Tuning a minibinder against a HIT domain protein

The starting design is an 89-residue minibinder with four strands and a helix, and it lays its sheet against a eukaryotic HIT domain-containing protein. All structures and outcomes here are computed predictions, untested by experiment.

Target sequence: MLLAGEIPSMKLTETEKLYAFLDINPLSKGHSLVIPKYHGEKLHDVPDDYLADAMVMAKKIAIATGATDYNILQVVPHVHFHVIPKPSASDEEGLVIGWPQKTGLQDELKKLCEDIKSKL

Starting binder sequence: GYVSEVVDDDGEFIIDVPYEQYGGATVWHILVYERDDDLPDDGSPYRLIEVFQLATEYLENEEEIDAALEEVLEVAKELAREVIAEYRQ

Modelled complex:
């Protein structure tokens, strides 16, 4: 059974390139979404000018929420950017990243760095 | 992520229903697009015109997610038809 959370989005703003609204299941007060108005499965499928506008809008929204600290995330396919205000100045944990960290070996890091640079 | 055609015969509108699980729920985004041939043709010439959100309980496995997606898709199609009807006014 579906939860009764189906409502028209609480639209914050809309531009020619962007659609922005509040998340209905927020992680914090002011948690918002910014979606490029271009149909793209992955970030790299969305034209650069849409992405540039999206990042600027995400900043404007974050400021409008009153947050001094916040996160901007793009996680799953069908591009949408989360704007997640830090819940309070006393939040010591922050957003938790679940991927395990590994120590980078110097020789491996150097080879990787050169490989990536050659493809930029 | 999930992509389907809406009811119109000419392929003028499509929907996507991506989802994420956080905060003890599954949040489904219902994205309604209209075809716009003026857009660059390197992904799909569709422009987002409307967004709905739906939250369901946290789903434990792929079978539950697949079943919920079928239900959510039916809701998404109904919402899209309403958007299309208003849009063509």
């Amino acid at each position: 059974m579906l939860l009764a959370g189906e409502i028209p989005s609480m639209k914050l703003t809309e531009t020619e390139k962007l659609y922005a609204f509040l998340d209905i299941n927020p992680l914090s007060k002011g948690h918002s979404l910014v979606i490029p108005k271009y149909h793209g499965e992955k970030l790299h499928d969305v034209p650069d000018d849409y992405l540039a506008d999206a990042m600027v809008m995400a900043k404007k929204i974050a400021i409008a929420t009153g947050a001094t600290d916040y996160n901007i995330l793009q996680v799953v396919p069908h591009v949408h950017f989360h704007v997640i205000p830090k819940p309070s100045a006393s939040d010591e944990e922050g957003l938790v990243i679940g991927w395990p960290q590994k120590t980078g070996l110097q020789d491996e890091l150097k080879k990787l760095c050169e490989d990536i640079k050659s493809k930029l | 992520g999930y992509v389907s055609e809406v009811v119109d015969d000419d392929g003028e509108f499509i929907i996507d229903v991506p989802y994420e699980q956080y905060g003890g729920a599954t949040v489904w985004h219902i994205l309604v697009y209209e075809r716009d041939d003026d857009l660059p043709d390197d992904g799909s010439p569709y422009r987002l015109i409307e967004v709905f959100q739906l939250a369901t309980e946290y789903l434990e496995n792929e079978e539950e997610i697949d079943a919920a997606l079928e239900e959510v898709l039916e809701v998404a199609k109904e919402l899209a038809r309403e958007v299309i009807a208003e849009y063509r006014q």

The binder's fourth strand runs along the target, with Y46 and L48 pairing backbone to backbone with target H39 and K37. Its second strand faces target histidines H78, H80 and H82. Each variant adds mutations to the parent sequence, meaning the best binder so far.

Problem: Where does the variant with Y33→M, S44→L and L79→F land relative to the parent sequence?

Solution: On par, by prediction, so the parent stays. Binder M33 reaches target H78 as well as H39, and F79 in the helix meets target I7. However, L44 cannot make serine's hydrogen bond to target H39, and a backbone bond to target K37 disappears. Gains and losses may cancel.

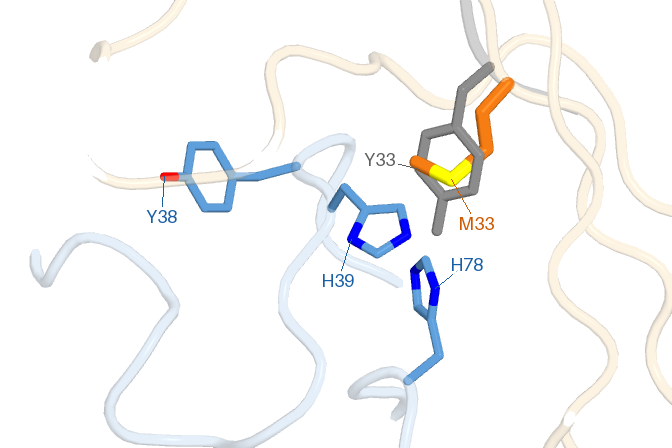
Y33→M near target Y38, H39 and H78, with the old side chain gray, the new one orange and target residues blue. The close-ups each come from a single predicted structure, whose polar contacts are dashed; a bond that most other predictions lack is treated as absent in the text.

Problem: Is Y22→R bad news for binding?

Solution: No, it's predicted to be good news, and R22 is carried forward. On the second strand, tyrosine hydrogen-bonds to target D23 and rests against target L27, H31 and H82. Arginine keeps the L27 contact, forms a salt bridge with D23 and bonds to the backbone of target N25. A positive charge facing that aspartate probably explains the gain.

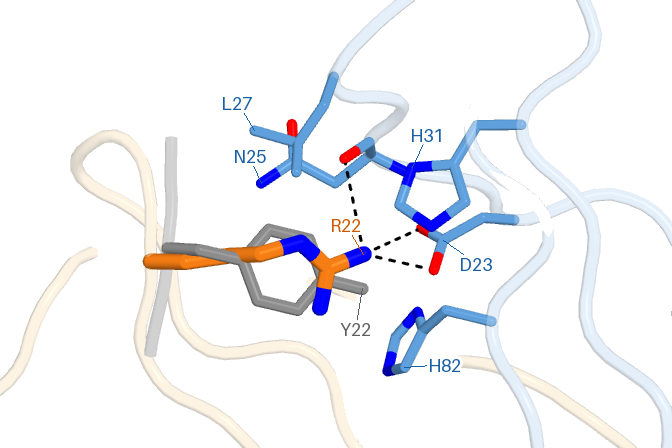
Y22→R with target D23, N25, L27, H31 and H82.

Problem: What happens to binding when the binder carries L48→D, E50→Y and V72→L?

Solution: It probably deteriorates sharply, and no reliable placement emerges. In the parent, L48 sits against target Y19, I35 and K37, E50 bonds to target Y19, and V72 touches target L2. Aspartate on a largely hydrophobic patch is a plausible culprit, though it is not tested alone.

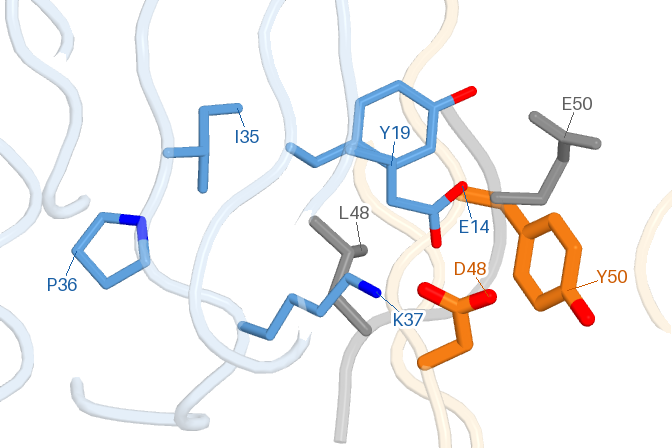
L48→D and E50→Y overlaid on the parent's pose, near target Y19, I35 and K37.

Problem: Where do V51→W, E57→Y and E71→Y leave the design?

Solution: Below the parent in predicted binding. Binder W51 reaches target I35 and H80 but abandons valine's backbone bonds to target S9, suggesting that its bulk displaces the strand. Y57 gains a backbone bond to target L2, while Y71 loses its hold on that residue.

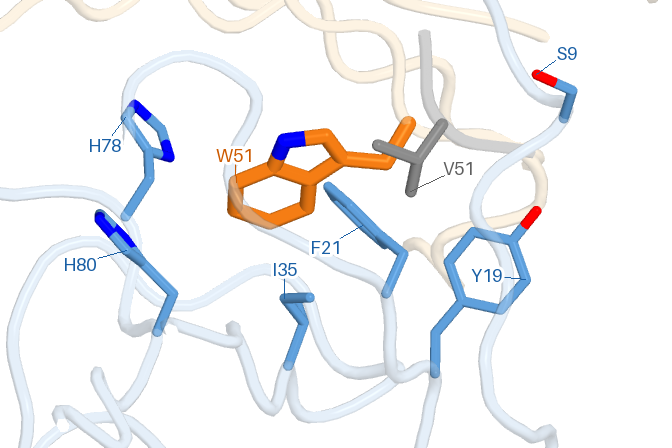
V51→W among target S9, Y19, F21, I35 and H80.

Problem: Do E20→D, F52→Y and Q53→R spell bad news for binding?

Solution: Yes, a large loss is predicted. The shorter D20 loses the bond to target H82 and lies near the like charge of target D23. Y52 comes off target P8, and R53 gains backbone bonds around target I7 and P8 but drops the one to I24. Any of these could contribute.

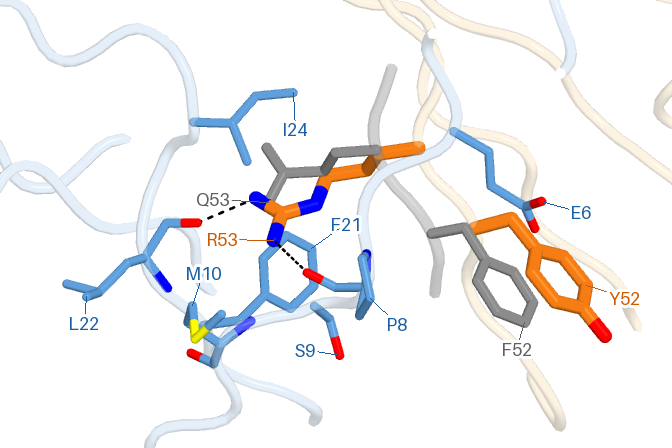
Q53→R and F52→Y near target P8, F21, L22 and I24.

Problem: How does binding respond to V27→I, E50→P and L79→Q?

Solution: It probably weakens greatly, with no dependable bound structure. In the parent, V27 touches target N25 and L79 only grazes target E6. Proline is the natural suspect, since it removes the bond from E50 to target Y19 and lacks the backbone NH that strands use for pairing.

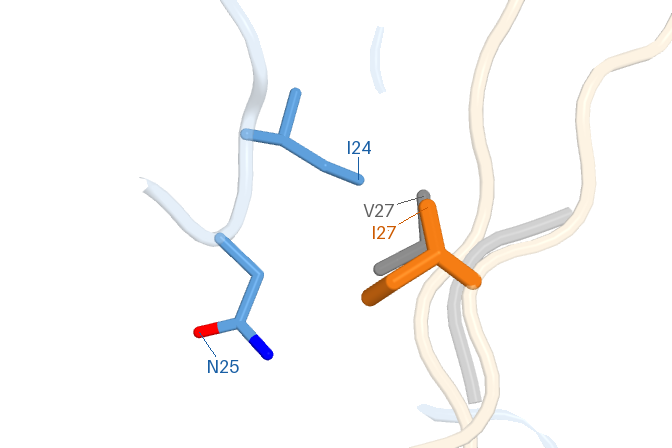
V27→I beside target I24 and N25.

Problem: Where does the Y2→V, P18→D and Q53→I variant land?

Solution: The prediction puts it below the parent. Binder V2 loses tyrosine's bond to target H39, while D18 touches target H78 as proline does. I53 still covers target F21 and I24 and pairs with the I7 backbone, but cannot replace glutamine's bonds to the L22 and I24 backbone. Those lost polar contacts may be the cost.

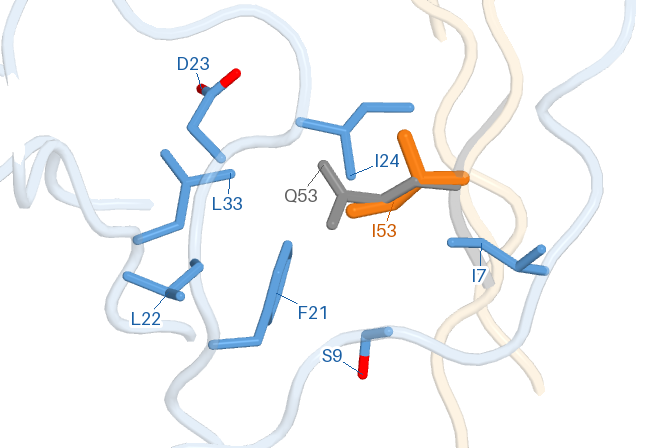
Q53→I near target I7, F21, L22 and I24.

Problem: Are P18→D, A55→K and T56→V bad news for the binder?

Solution: No, predicted binding improves, and all three join the parent sequence. This time D18 hydrogen-bonds to target H78. Where alanine hardly makes contact, the long K55 lies along target I24 and N25 and bonds to N25. V56 lets go of target L2. The new bonds are likely contributors, but credit cannot be divided.

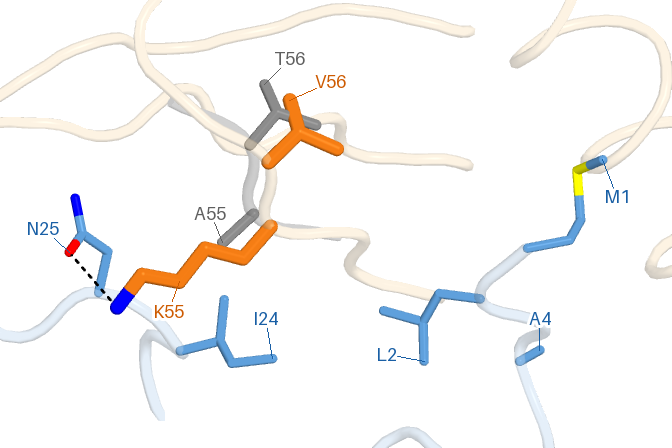
A55→K and T56→V near target L2, I24 and N25.

Problem: What happens to binding with I14→E, E20→I and L54→N?

Solution: It probably falls a long way. Binder E14 slips off target H39, and I20 loses glutamate's bond to target H82 along with any steady contact. N54 gains a bond to target E6, apparently too little to compensate.

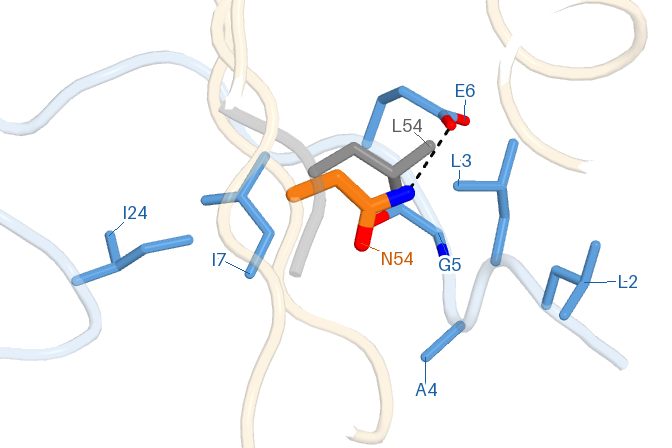
L54→N near target E6 and I7.

Problem: Where do H29→F and R35→Y place the design relative to its parent?

Solution: Above it in predicted binding, and both are carried forward. On the third strand, histidine touches only target H80, whereas F29 also meets target F21 and L33. Binder E20 adds bonds to target H78 and H80. Position 35 makes no lasting contact either way, so the better hydrophobic fit of F29 is the likelier explanation.

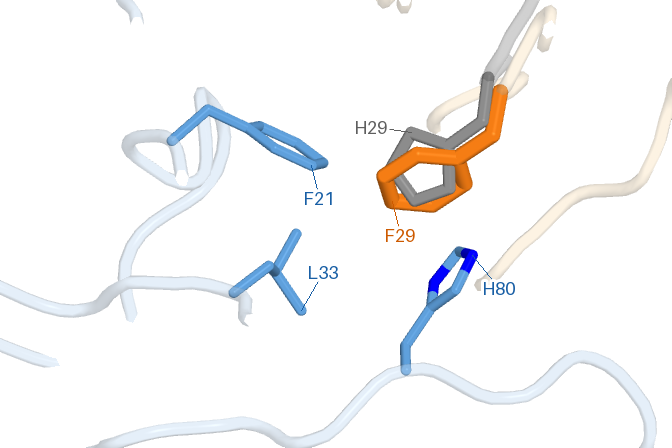
H29→F with target F21, L33 and H80.

Problem: Is the pairing of E34→K and S44→D bad news?

Solution: Neither good nor bad, by prediction, and the parent stays. Binder position 34 stays clear of the target, and in the loop, D44 reproduces serine's bonds to target Y38 and H39. Binder V51 loses its contacts with target S9 without an evident penalty.

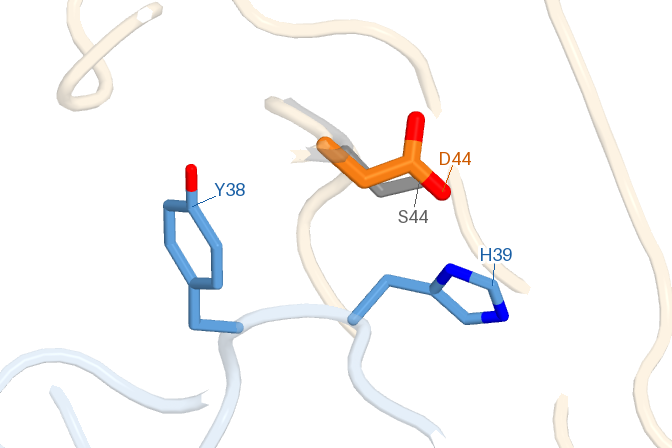
S44→D beside target Y38 and H39.

Problem: What becomes of binding with D18→Q and F52→V?

Solution: It probably deteriorates. Binder Q18 bonds to target H80 in place of H78, and binder E20 loses H78 too. The smaller V52 no longer covers target P8. Either the rearranged bonds or the lost packing could be responsible.

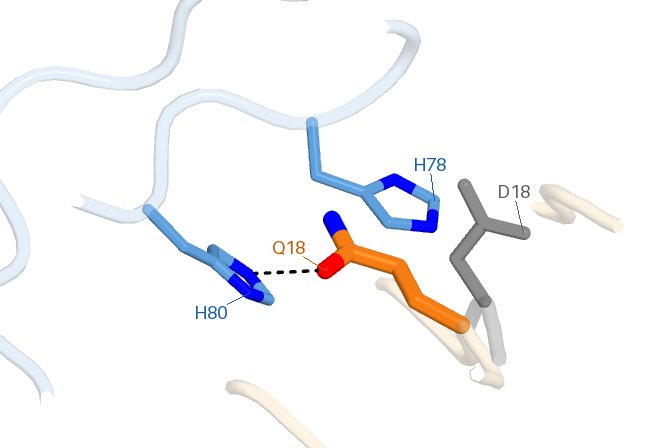
D18→Q with target H78 and H80.

Problem: Where does the R47→L and L48→Q variant land?

Solution: Level with the parent in the prediction, so neither is kept. L47 removes a positive charge beside target K37 and reaches target Y38 and Y50. Q48 loses target I35 but retains target Y19 and the backbone pairing with K37, which may be why it is tolerated.

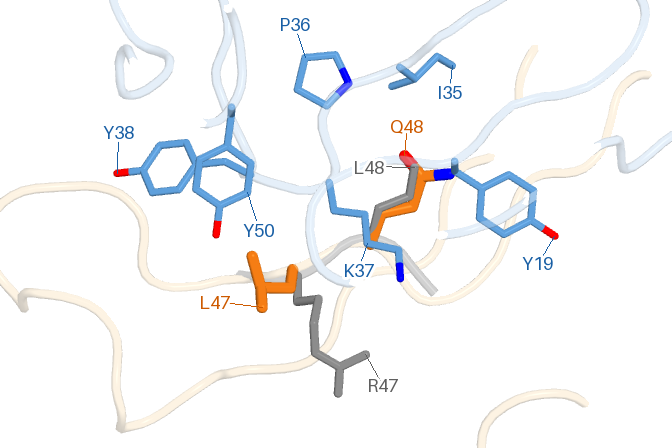
L48→Q and R47→L near target Y19, I35, K37, Y38 and Y50.

Problem: Are S44→D, R47→V and L54→I bad news for binding?

Solution: No, the predicted effect is neutral and the parent stands. Binder D44 keeps the loop's bonds, V47 still touches target K37, and I54 meets target E6 as leucine does. Removing the like charge beside K37 again brings no net gain.

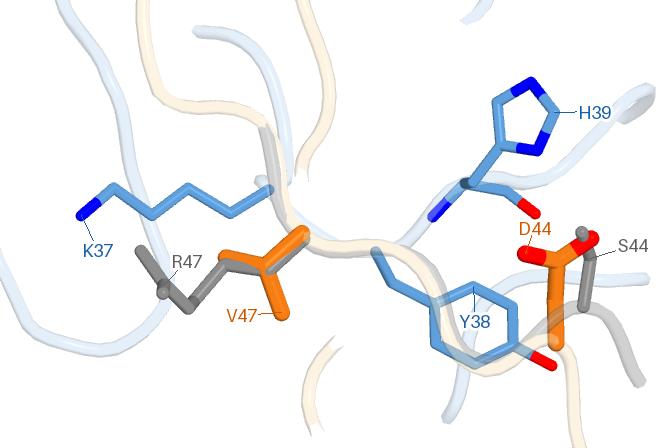
S44→D and R47→V near target K37, Y38 and H39.

Problem: What happens when L39→K accompanies S44→D and R47→V?

Solution: Binding probably stays level, leaving the parent in place. Binder K39 trades leucine's packing on target Y38 for a bond to target Y50, and binder P40 also leaves Y38. D44 and V47 behave as before. This loop seems to accept several arrangements.

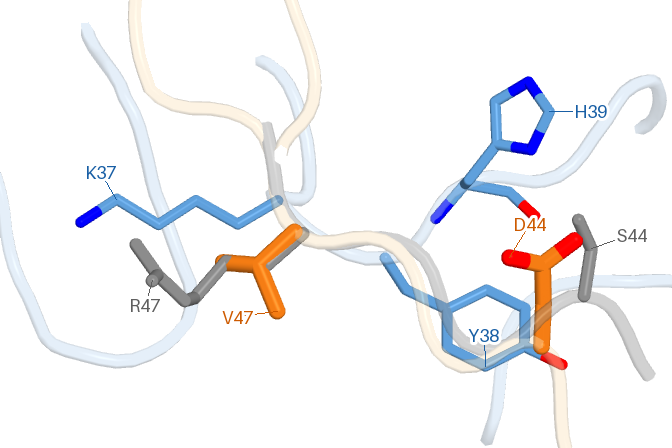
S44→D and R47→V alongside target K37, Y38 and H39.

Problem: Where do Y33→L, Y46→S and L48→A leave the design?

Solution: Far below the parent in predicted binding. Binder L33 and S46 both lose target H39, and A48 keeps only target Y19. The backbone pairing with target H39 and K37 is gone, suggesting that larger side chains help hold these strands together.

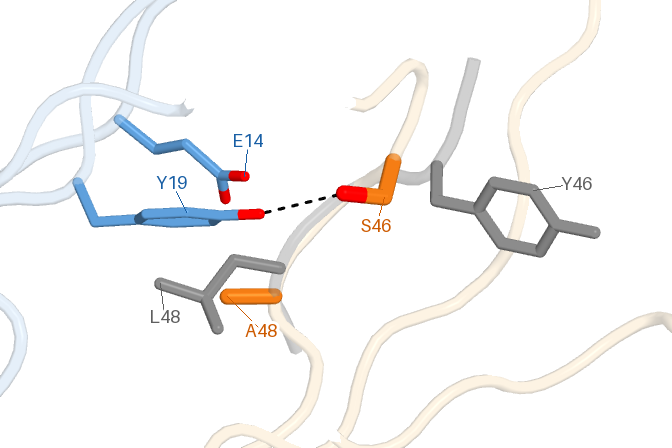
L48→A and Y46→S near target E14 and Y19, with the parent overlaid on the variant's pose.

Problem: Do D16→R and R47→Y mean bad news for binding?

Solution: Yes, a decline is predicted. Binder R16 exchanges aspartate's bond to target H39 for one to the backbone of target G40. Y47 bonds to the backbone of target E16, while the binder's loop loses contacts with target Y38. Other replacements at 47 are tolerated, which casts some suspicion on R16.

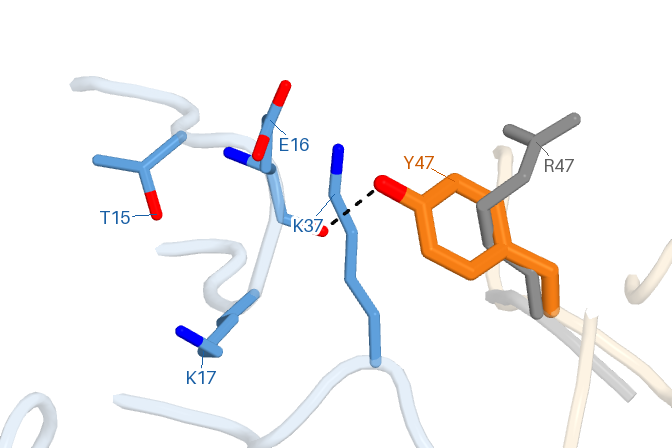
R47→Y near target E16 and K37.

Problem: How does binding fare with D18→P and F52→Y?

Solution: It probably deteriorates badly, and the binder finds no trustworthy position. Proline cannot make aspartate's bond to target H78, and tyrosine adds a hydroxyl to the ring facing target P8. Earlier parents bind in the model with P18, so the contacts do not explain so large a drop.

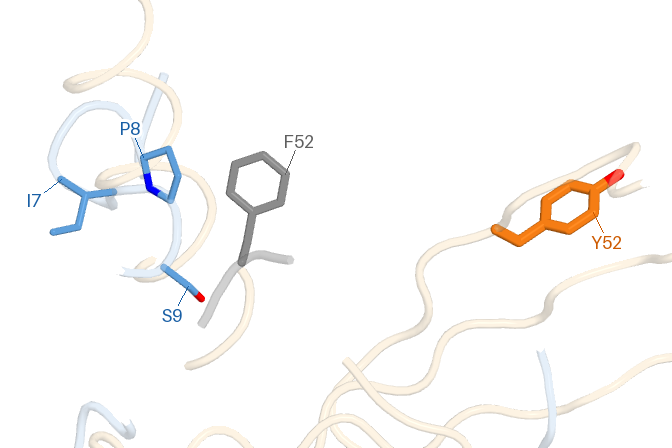
F52→Y overlaid on the parent's pose, near target I7, P8 and S9.

Problem: Where does the variant with Y19→E, S44→N and F52→Y land?

Solution: Below the parent, according to the prediction. Binder position 19 only brushes target H78 in either form, and Y52 rests on target I7 and P8. N44 loses serine's bonds to target Y38 and H39, and binder D18 and E20 stop bonding to H78. These polar losses may explain the decline.

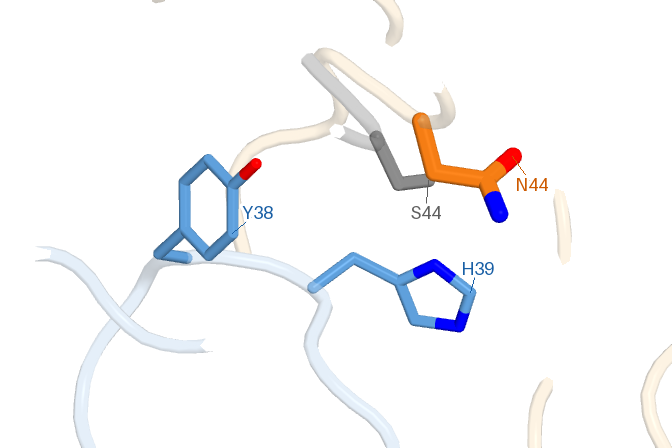
S44→N beside target Y38 and H39.

The best design overall carries P18→D, Y22→R, H29→F, R35→Y, A55→K and T56→V. It is predicted to bind far better than the start, with a confidently modelled interface.

Final binder sequence: GYVSEVVDDDGEFIIDVDYEQRGGATVWFILVYEYDDDLPDDGSPYRLIEVFQLKVEYLENEEEIDAALEEVLEVAKELAREVIAEYRQ

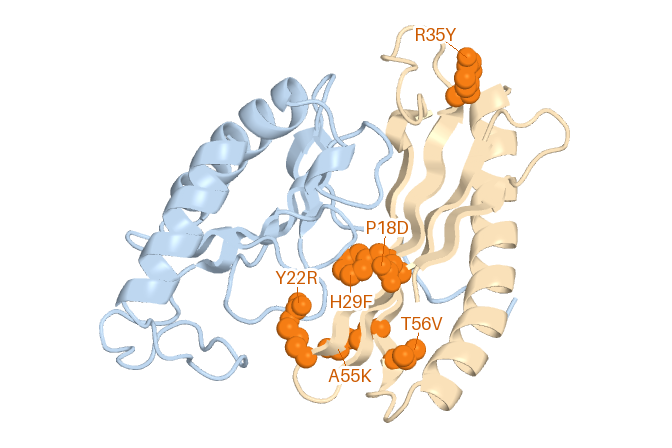
The final complex, with the target pale blue, the binder pale orange and the changed side chains as orange spheres.

For this target, the predictions favor a fourth strand that pairs with target H39 and K37, supported by binder Y46 and L48, and continues through V51 at target S9, F52 on target P8 and Q53 bonding to the backbone of target L22 and I24. They favor hydrogen-bonding acids at binder 16, 18 and 20 facing the target's histidines, and arginine at 22 opposite target D23, the only gain traced to a single mutation. Phenylalanine at 29 against target F21 and L33, and lysine at 55 along target I24 and N25, also belong to improved variants. Binder positions 34, 39 and 47 look permissive, and 44 accepts serine or aspartate.

The predictions disfavor variants that shrink binder 46 and 48 together, or place aspartate at 48, proline at 50 or tryptophan at 51, and those that replace E20 or Q53. Every variant with tyrosine at 52 also loses predicted binding. All of these changes come with other mutations, so they are warnings and not proven individual causes.